The target was the endonuclease-reverse transcriptase of Rhipicephalus zambeziensis, possibly a single domain of it.

Target sequence: MDGSLPLSLKRKVYNSCILPVLTYGAETWRLTERVQLKLRTTQRAMERKMIGVTLRDRKRAEWVMEQTGVKDIIVEIKRRNGHGPGT

Starting minibinder sequence: PPPPSRAERRSERRLRDFEERIRSGVFRGLPPAVRRIMAGEFPRLARSLRIAIEREERGERRDDRRARARYRGLRRMVELIDEAARELARHQ

Here is the predicted structure of the unmutated complex.
Amino acid sequence: MDGSLPLSLKRKVYNSCILPVLTYGAETWRLTERVQLKLRTTQRAMERKMIGVTLRDRKRAEWVMEQTGVKDIIVEIKRRNGHGPGT
Amino acid sequence: PPPPSRAERRSERRLRDFEERIRSGVFRGLPPAVRRIMAGEFPRLARSLRIAIEREERGERRDDRRARARYRGLRRMVELIDEAARELARHQ
């Protein structure tokens, strides 16, 4: 089952659904270092699990980064917050 | 309680909009493997965030309105993550 899904579809859905869920509303609040770490750790865990369905077909970490195309959630949150006038 | 700031009102509107999208079935088109992964990770994240938020908020001054608004917003984010997890689990 897990091996039957196109990786490009999995990656597209992650970027279209998972990241918006985690960053929704983040433009107006500030994250502490501890909260940022937990978000990043969760994102990395999900990336590894999504690739786990295809590890027998592909090589390691190089391939994982290429296939997931997952944006760093902390970078995305800071990008949204950086639109303000210098908070 | 004092009225919310402009930033708090914007964040609350965005959270309500996303809650409505969750209830309208935004996750319905996701592949089952992706939904299973998200449904497993979101509850763990929410639990971990609650602990971190409580610990960090204890270190703030009690009269700091900006800190209180920040942690209120972060708790709202955790509520959204939990709601998303429940919706993801409904489609398993």
């Amino acid at each position: 089952m897990d091996g039957s899904l196109p990786l490009s579809l999995k990656r597209k859905v992650y970027n279209s659904c998972i990241l918006p869920v985690l960053t929704y509303g983040a433009e107006t609040w500030r994250l502490t270092e501890r909260v940022q770490l937990k978000l990043r750790t969760t994102q990395r865990a999900m990336e590894r699990k999504m690739i786990g369905v295809t590890l027998r077909d592909r090589k390691r970490a190089e391939w994982v980064m290429e296939q997931t195309g997952v944006k760093d959630i902390i970078v995305e949150i800071k990008r949204r917050n950086g639109h303000g006038p210098g908070t | 309680p004092p009225p919310p700031s402009r930033a708090e009102r914007r964040s609350e509107r965005r959270l309500r909009d996303f809650e409505e999208r969750i209830r309208s079935g935004v996750f319905r088109g996701l592949p089952p493997a992706v939904r299973r992964i998200m449904a497993g990770e979101f509850p763990r994240l929410a639990r971990s965030l609650r602990i971190a938020i409580e610990r960090e908020e204890r270190g703030e001054r009690r009269d700091d309105r900006r800190a209180r608004a920040r942690y209120r917003g972060l708790r709202r984010m955790v509520e959204l993550i939990d709601e998303a997890a429940r919706e993801l689990a409904r489609h398993q």

All structures and binding outcomes here are computational predictions, and none comes from an assay.

If V34Y + M77L was made, binding to the target was predicted to be poorer. The binder's Val34, in helix 2, had only grazed target Lys10, Val13 and Ile18, while Met77, in helix 3, had rested against target Trp29. The mutant gave no reliable pose, so neither new side chain could be assessed. The starting design remained the running best.

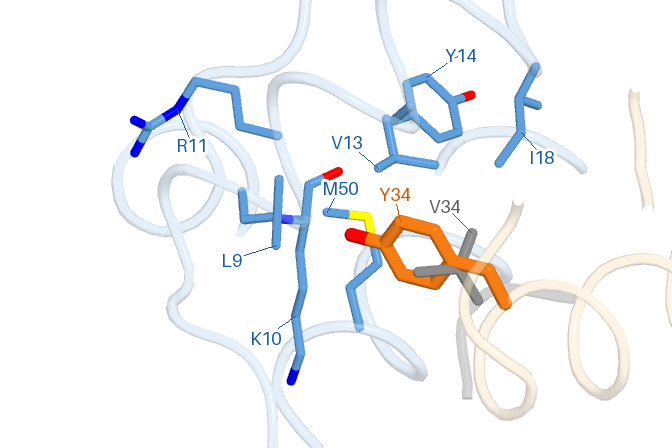
V34Y near target Lys10, Val13, Tyr14 and Ile18, with the old side chain in gray, the new one in orange and target residues in blue. Dashes in these pictures mark polar contacts in a single prediction; the text goes by what most predictions agree on, which may be fewer bonds.

For predicted binding, R10T + F18L was neutral. In binder helix 1, Arg10 had no lasting contact, and Thr10 just brushed target Glu27. Phe18 had lain against target Val21 and Tyr24, with a backbone hydrogen bond to the latter. Leu18 lost that bond but packed against target Pro20 and Tyr24, suggesting that a smaller hydrophobic residue could cover this patch. The pair was not kept.

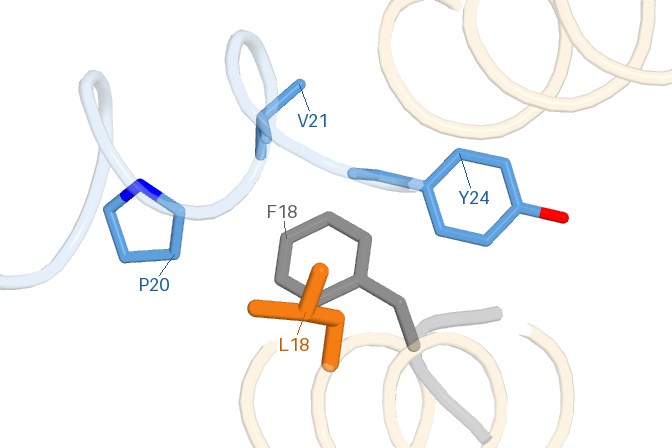
F18L beside target Pro20, Val21 and Tyr24.

Once D17Q + L30V was made, the modelled interaction was preserved much as in the running best. Binder Asp17 had scarcely reached target Tyr24, and Gln17 found no steady partner. In the loop after helix 1, Val30 touched target Val13 and Cys17 just as Leu30 had, so the shorter hydrophobic side chain apparently sufficed. Neither mutation was carried forward.

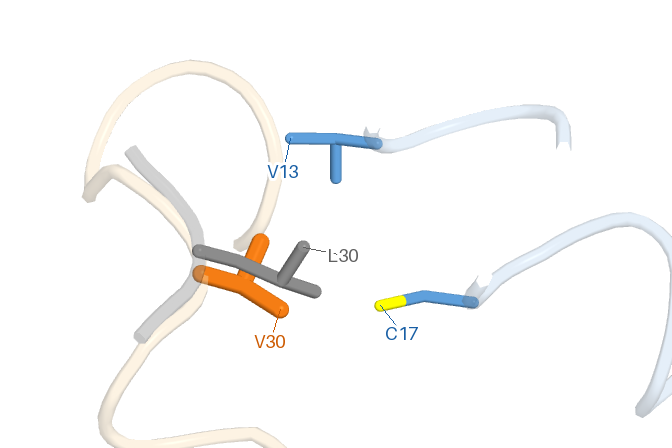
L30V next to target Val13 and Cys17.

Computationally, the binder carrying F18L + E56Q bound unfavorably compared with the running best, and its position on the target was uncertain. Binder Glu56, in helix 2, had formed a salt bridge with target Arg34, which an uncharged glutamine cannot do. Since F18L had been tolerated alongside R10T, the missing charge was the likelier cause, although it was not tested alone.

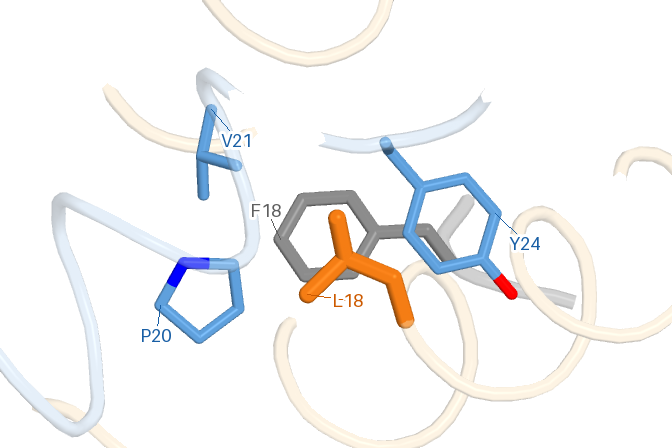
F18L with target Pro20, Val21 and Tyr24.

The V34Y + E56D mutant looked like an improvement in predicted binding and became the running best. Where binder Val34 had made only glancing contact, the larger Tyr34 packed against target Lys10, Met50 and Val53. Binder Asp56 kept the salt bridge to target Arg34 and added packing and a hydrogen bond with target Thr32. Both changes plausibly helped, but their shares could not be separated. Tyrosine's success here also cast suspicion on M77L in the earlier pairing.

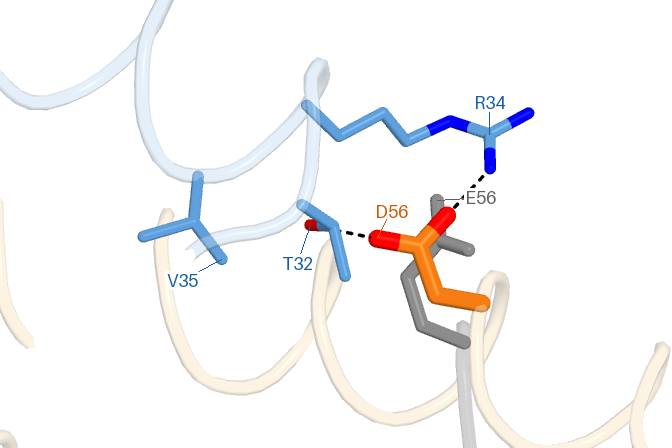
E56D among target Thr32, Arg34 and Val35.

Per the run, A33M appeared to boost predicted binding greatly, and it joined the running best. Near the start of binder helix 2, Ala33 had touched target Val53, whereas the longer Met33 lay against target Asp2. Binder Tyr34 gained a hydrogen bond to the backbone of target Lys10 and contact with target Ile18, and binder Arg70 bonded to the backbone of target Arg30. Some packing by binder Leu15, Leu30 and Ile37 was lost. The methionine's own contact hardly explained so large a gain, which may have come from the binder settling differently.

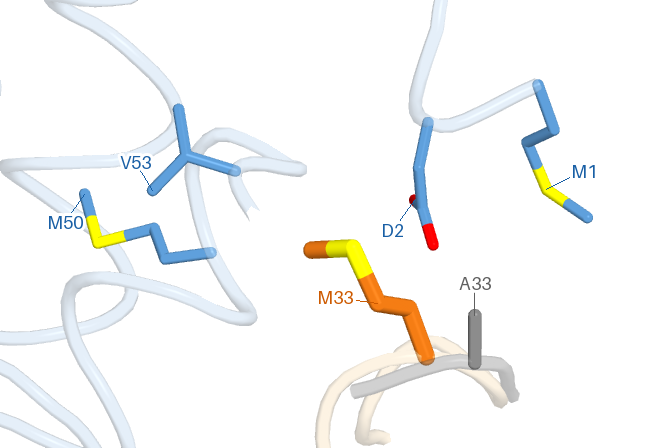
A33M with target Met1, Asp2, Met50 and Val53.

If F42R + R55E was made, binding was likely to be far poorer, and no dependable pose emerged. Binder Phe42, in the middle of helix 2, had sat against target Val21 and Leu22, an oily surface ill suited to a charge. Binder Arg55 had been close to target Arg34, so glutamate might have relieved repulsion, but no such benefit was visible in this pair.

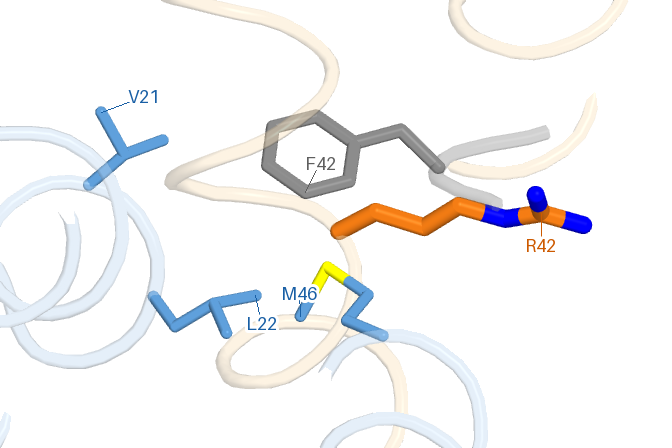
F42R laid onto the earlier design's pose, near target Val21, Leu22 and Met46.

For predicted binding, F42R alone was severely detrimental, again leaving the pose unresolved. This mutation was therefore enough to account for the previous result, and the effect of R55E stayed unknown. Arginine probably failed because it replaced the ring covering target Val21 and Leu22 with a charged group that is costly to bury.

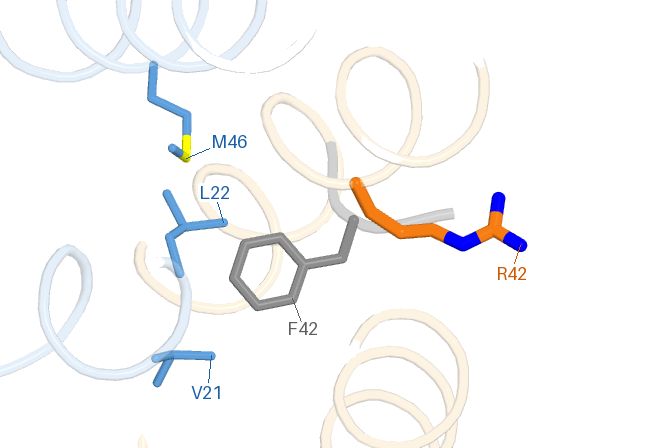
The single mutation F42R, superimposed on the earlier pose beside target Val21, Leu22 and Met46.

Once R21P + M77Q was made, the predicted interaction stayed about level with the running best. Binder Arg21 had skimmed target Tyr24, and Pro21 made no regular contact. Binder Gln77 retained methionine's packing against target Trp29 and hydrogen-bonded to the backbone of target Val21 and Leu22, while binder Arg70 lost its bond to target Arg30. Position 77 may suit a flexible side chain unbranched near the backbone, such as methionine or glutamine, better than leucine, though neither substitution was isolated. The pair was set aside.

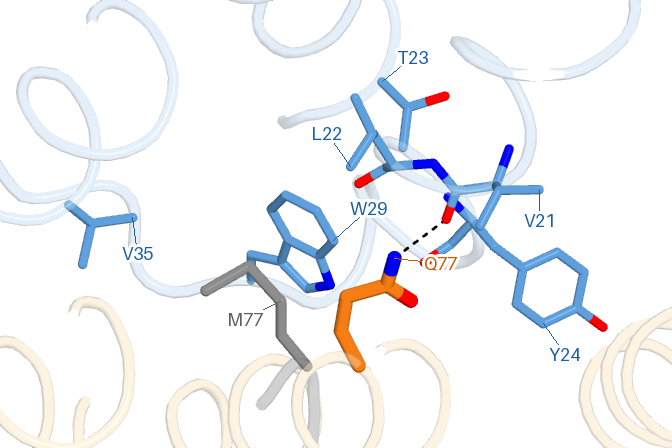
M77Q near target Val21, Leu22 and Trp29.

Computationally, the binder carrying Y34A + L45P bound very unfavorably compared with the running best and could not be placed with confidence. Alanine removed the ring that had contacted target Val13 and Ile18, along with the hydrogen bond to target Lys10. Proline replaced binder Leu45, which had fitted against target Lys38, Leu39 and Thr42, and it probably also distorted helix 2. Either change could have done damage.

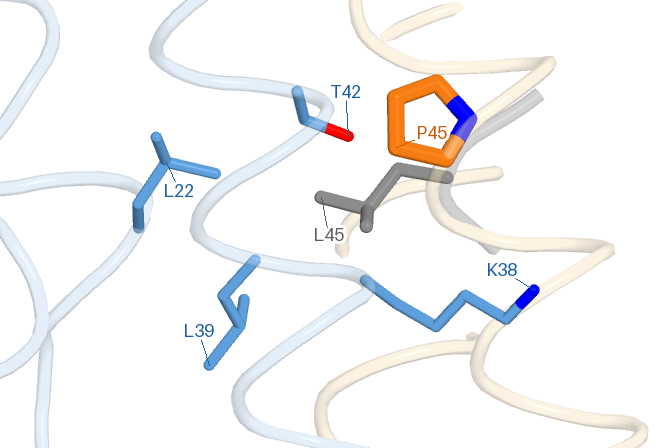
L45P placed on the earlier design's pose, with target Leu22, Lys38, Leu39 and Thr42.

The Y34V mutant looked like a step backward in the predictions. Restoring the original valine kept contact with target Val13 and Ile18 but gave up the hydrogen bond to the backbone of target Lys10. Added packing by binder Leu15, Ile37 and Phe42 did not compensate. This isolated a contribution from Tyr34, probably through its reach and its hydroxyl group.

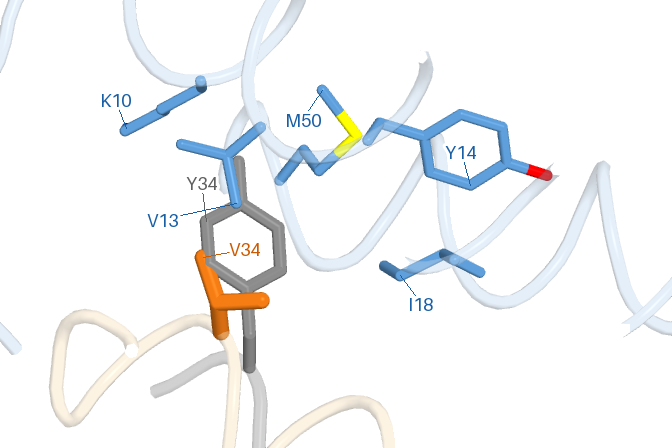
Y34V among target Lys10, Val13, Tyr14, Ile18 and Met50.

Per the run, R44K appeared to be neutral for predicted binding and was not adopted. Arg44, in binder helix 2, had placed a positive charge near target Lys49, and Lys44 did the same. Any repulsion presumably persisted, so this swap did not test whether removing the charge would help.

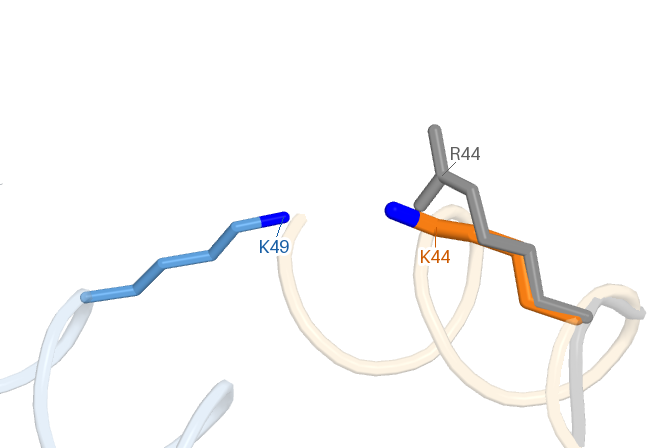
R44K beside target Lys49.

If E41A + D56R was made, binding was expected to be much poorer, with no trustworthy pose. Binder Glu41 had paired with target Lys49 and packed against target Met46, while binder Asp56 had engaged target Thr32 and Arg34. The mutations removed both acids and put a positive charge next to target Arg34. The result fitted a need for charge complementarity along helix 2, without showing which site mattered more.

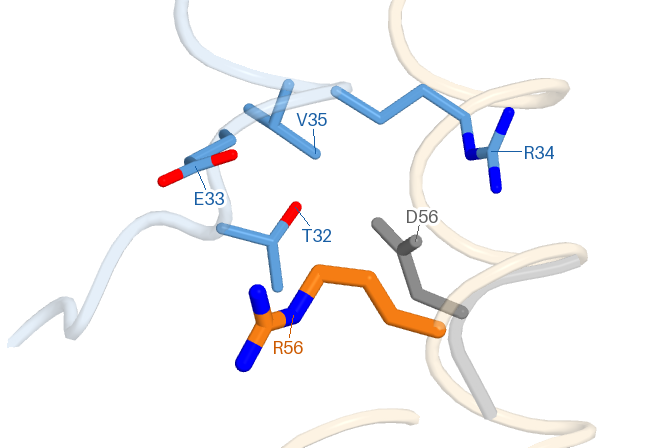
D56R overlaid on the earlier pose, near target Thr32, Glu33, Arg34 and Val35.

For modelled binding, Y34E was detrimental. Binder Glu34 still touched target Val13 and Ile18, but it lost the hydrogen bond to the backbone of target Lys10 and brought a charge to a largely hydrophobic patch. With valine also falling short, the site seemed to favor tyrosine's combination of a broad ring and a hydrogen-bond donor.

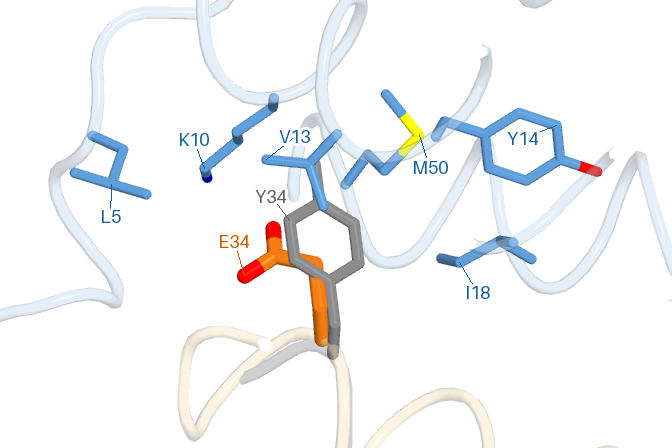
Y34E with target Lys10, Val13, Tyr14 and Ile18.

Once I53T was made, the computed interaction was essentially preserved. Ile53, in binder helix 2, had been only marginally in contact with target Val35, and so was Thr53. A position this peripheral probably had little to lose from a smaller, more polar side chain. The running best was unchanged.

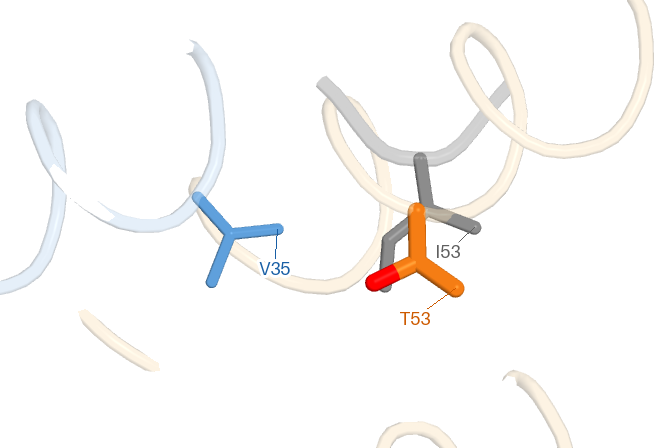
I53T next to target Val35.

Computationally, the binder carrying Y71E bound far less favorably than the running best. Tyr71, in binder helix 3, had leaned on target Thr32, whereas Glu71 held no steady contact. Packing also disappeared between binder Phe27 and target Val21, binder Phe42 and target Leu22, and binder Leu49 and target Val35. New contacts from helix 1, including a salt bridge from binder Arg10 to target Glu27, did not make up for this. The spread of the losses suggested that the ring helped seat the whole binder.

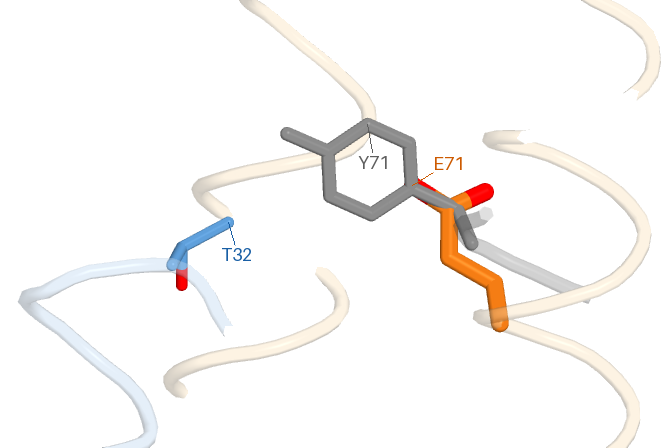
Y71E beside target Thr32.

The F27Y + A84Q mutant looked like an improvement in predicted binding and became the running best. In the binder's loop, Tyr27 packed against target Val21 as Phe27 had. In helix 3, Ala84 had grazed that valine, and Gln84 had no stable partner. Binder Ala7 and Arg10 gained contact with target Glu27, and binder Glu8 with target Thr28, while binder Glu41 lost its packing against target Met46. The mutated residues' own contacts did not explain the gain, and neither could be credited alone.

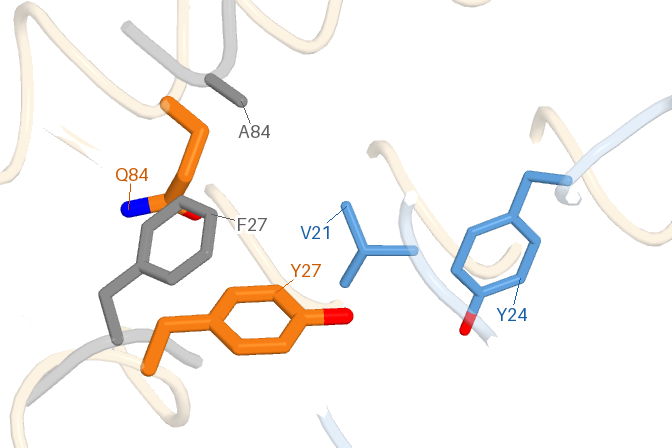
F27Y + A84Q with target Val21 and Tyr24.

This last design was the best overall. It carried F27Y + A33M + Y34Y's parent mutation V34Y + E56D + A84Q, had a confidently modelled interface, and was predicted to bind far better than the start.

Final sequence: PPPPSRAERRSERRLRDFEERIRSGVYRGLPPMYRRIMAGEFPRLARSLRIAIERDERGERRDDRRARARYRGLRRMVELIDEQARELARHQ

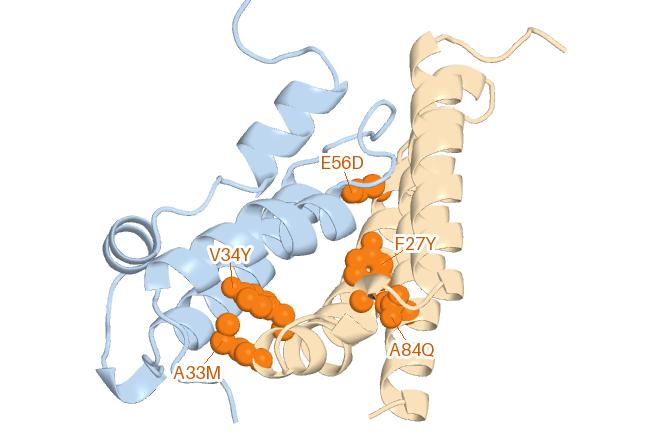
The whole final complex, with the target in pale blue, the binder in pale orange and the side chains that differ from the start as orange spheres.

The predictions favored a binder that covered the target's hydrophobic face with helix 2. Binder Phe42 lay on target Ile18, Val21, Leu22 and Met46, with binder Ile37, Met38, Leu45 and Leu49 extending the packed surface. Position 34 did best with tyrosine, which covered target Val13, Tyr14 and Ile18 and bonded to the backbone of target Lys10. Position 33 strongly preferred methionine to alanine, and in the final model it rested on target Lys10 and Met50. In helix 3, Tyr71 was worth keeping near target Arg30 and Thr32, as was methionine, or possibly glutamine, at 77 against target Trp29. Acids at binder positions 41 and 56 complemented target Lys49 and Arg34, although they were only changed in pairs with other mutations.

Binder positions 10, 17, 18, 21, 30, 44 and 53 tolerated substitution in at least one design. The predictions argued most clearly against arginine at 42, glutamate at 71, and valine or glutamate at 34. With less certainty, they also disfavored proline within helix 2 and the loss or reversal of the negative charges facing the target's basic residues.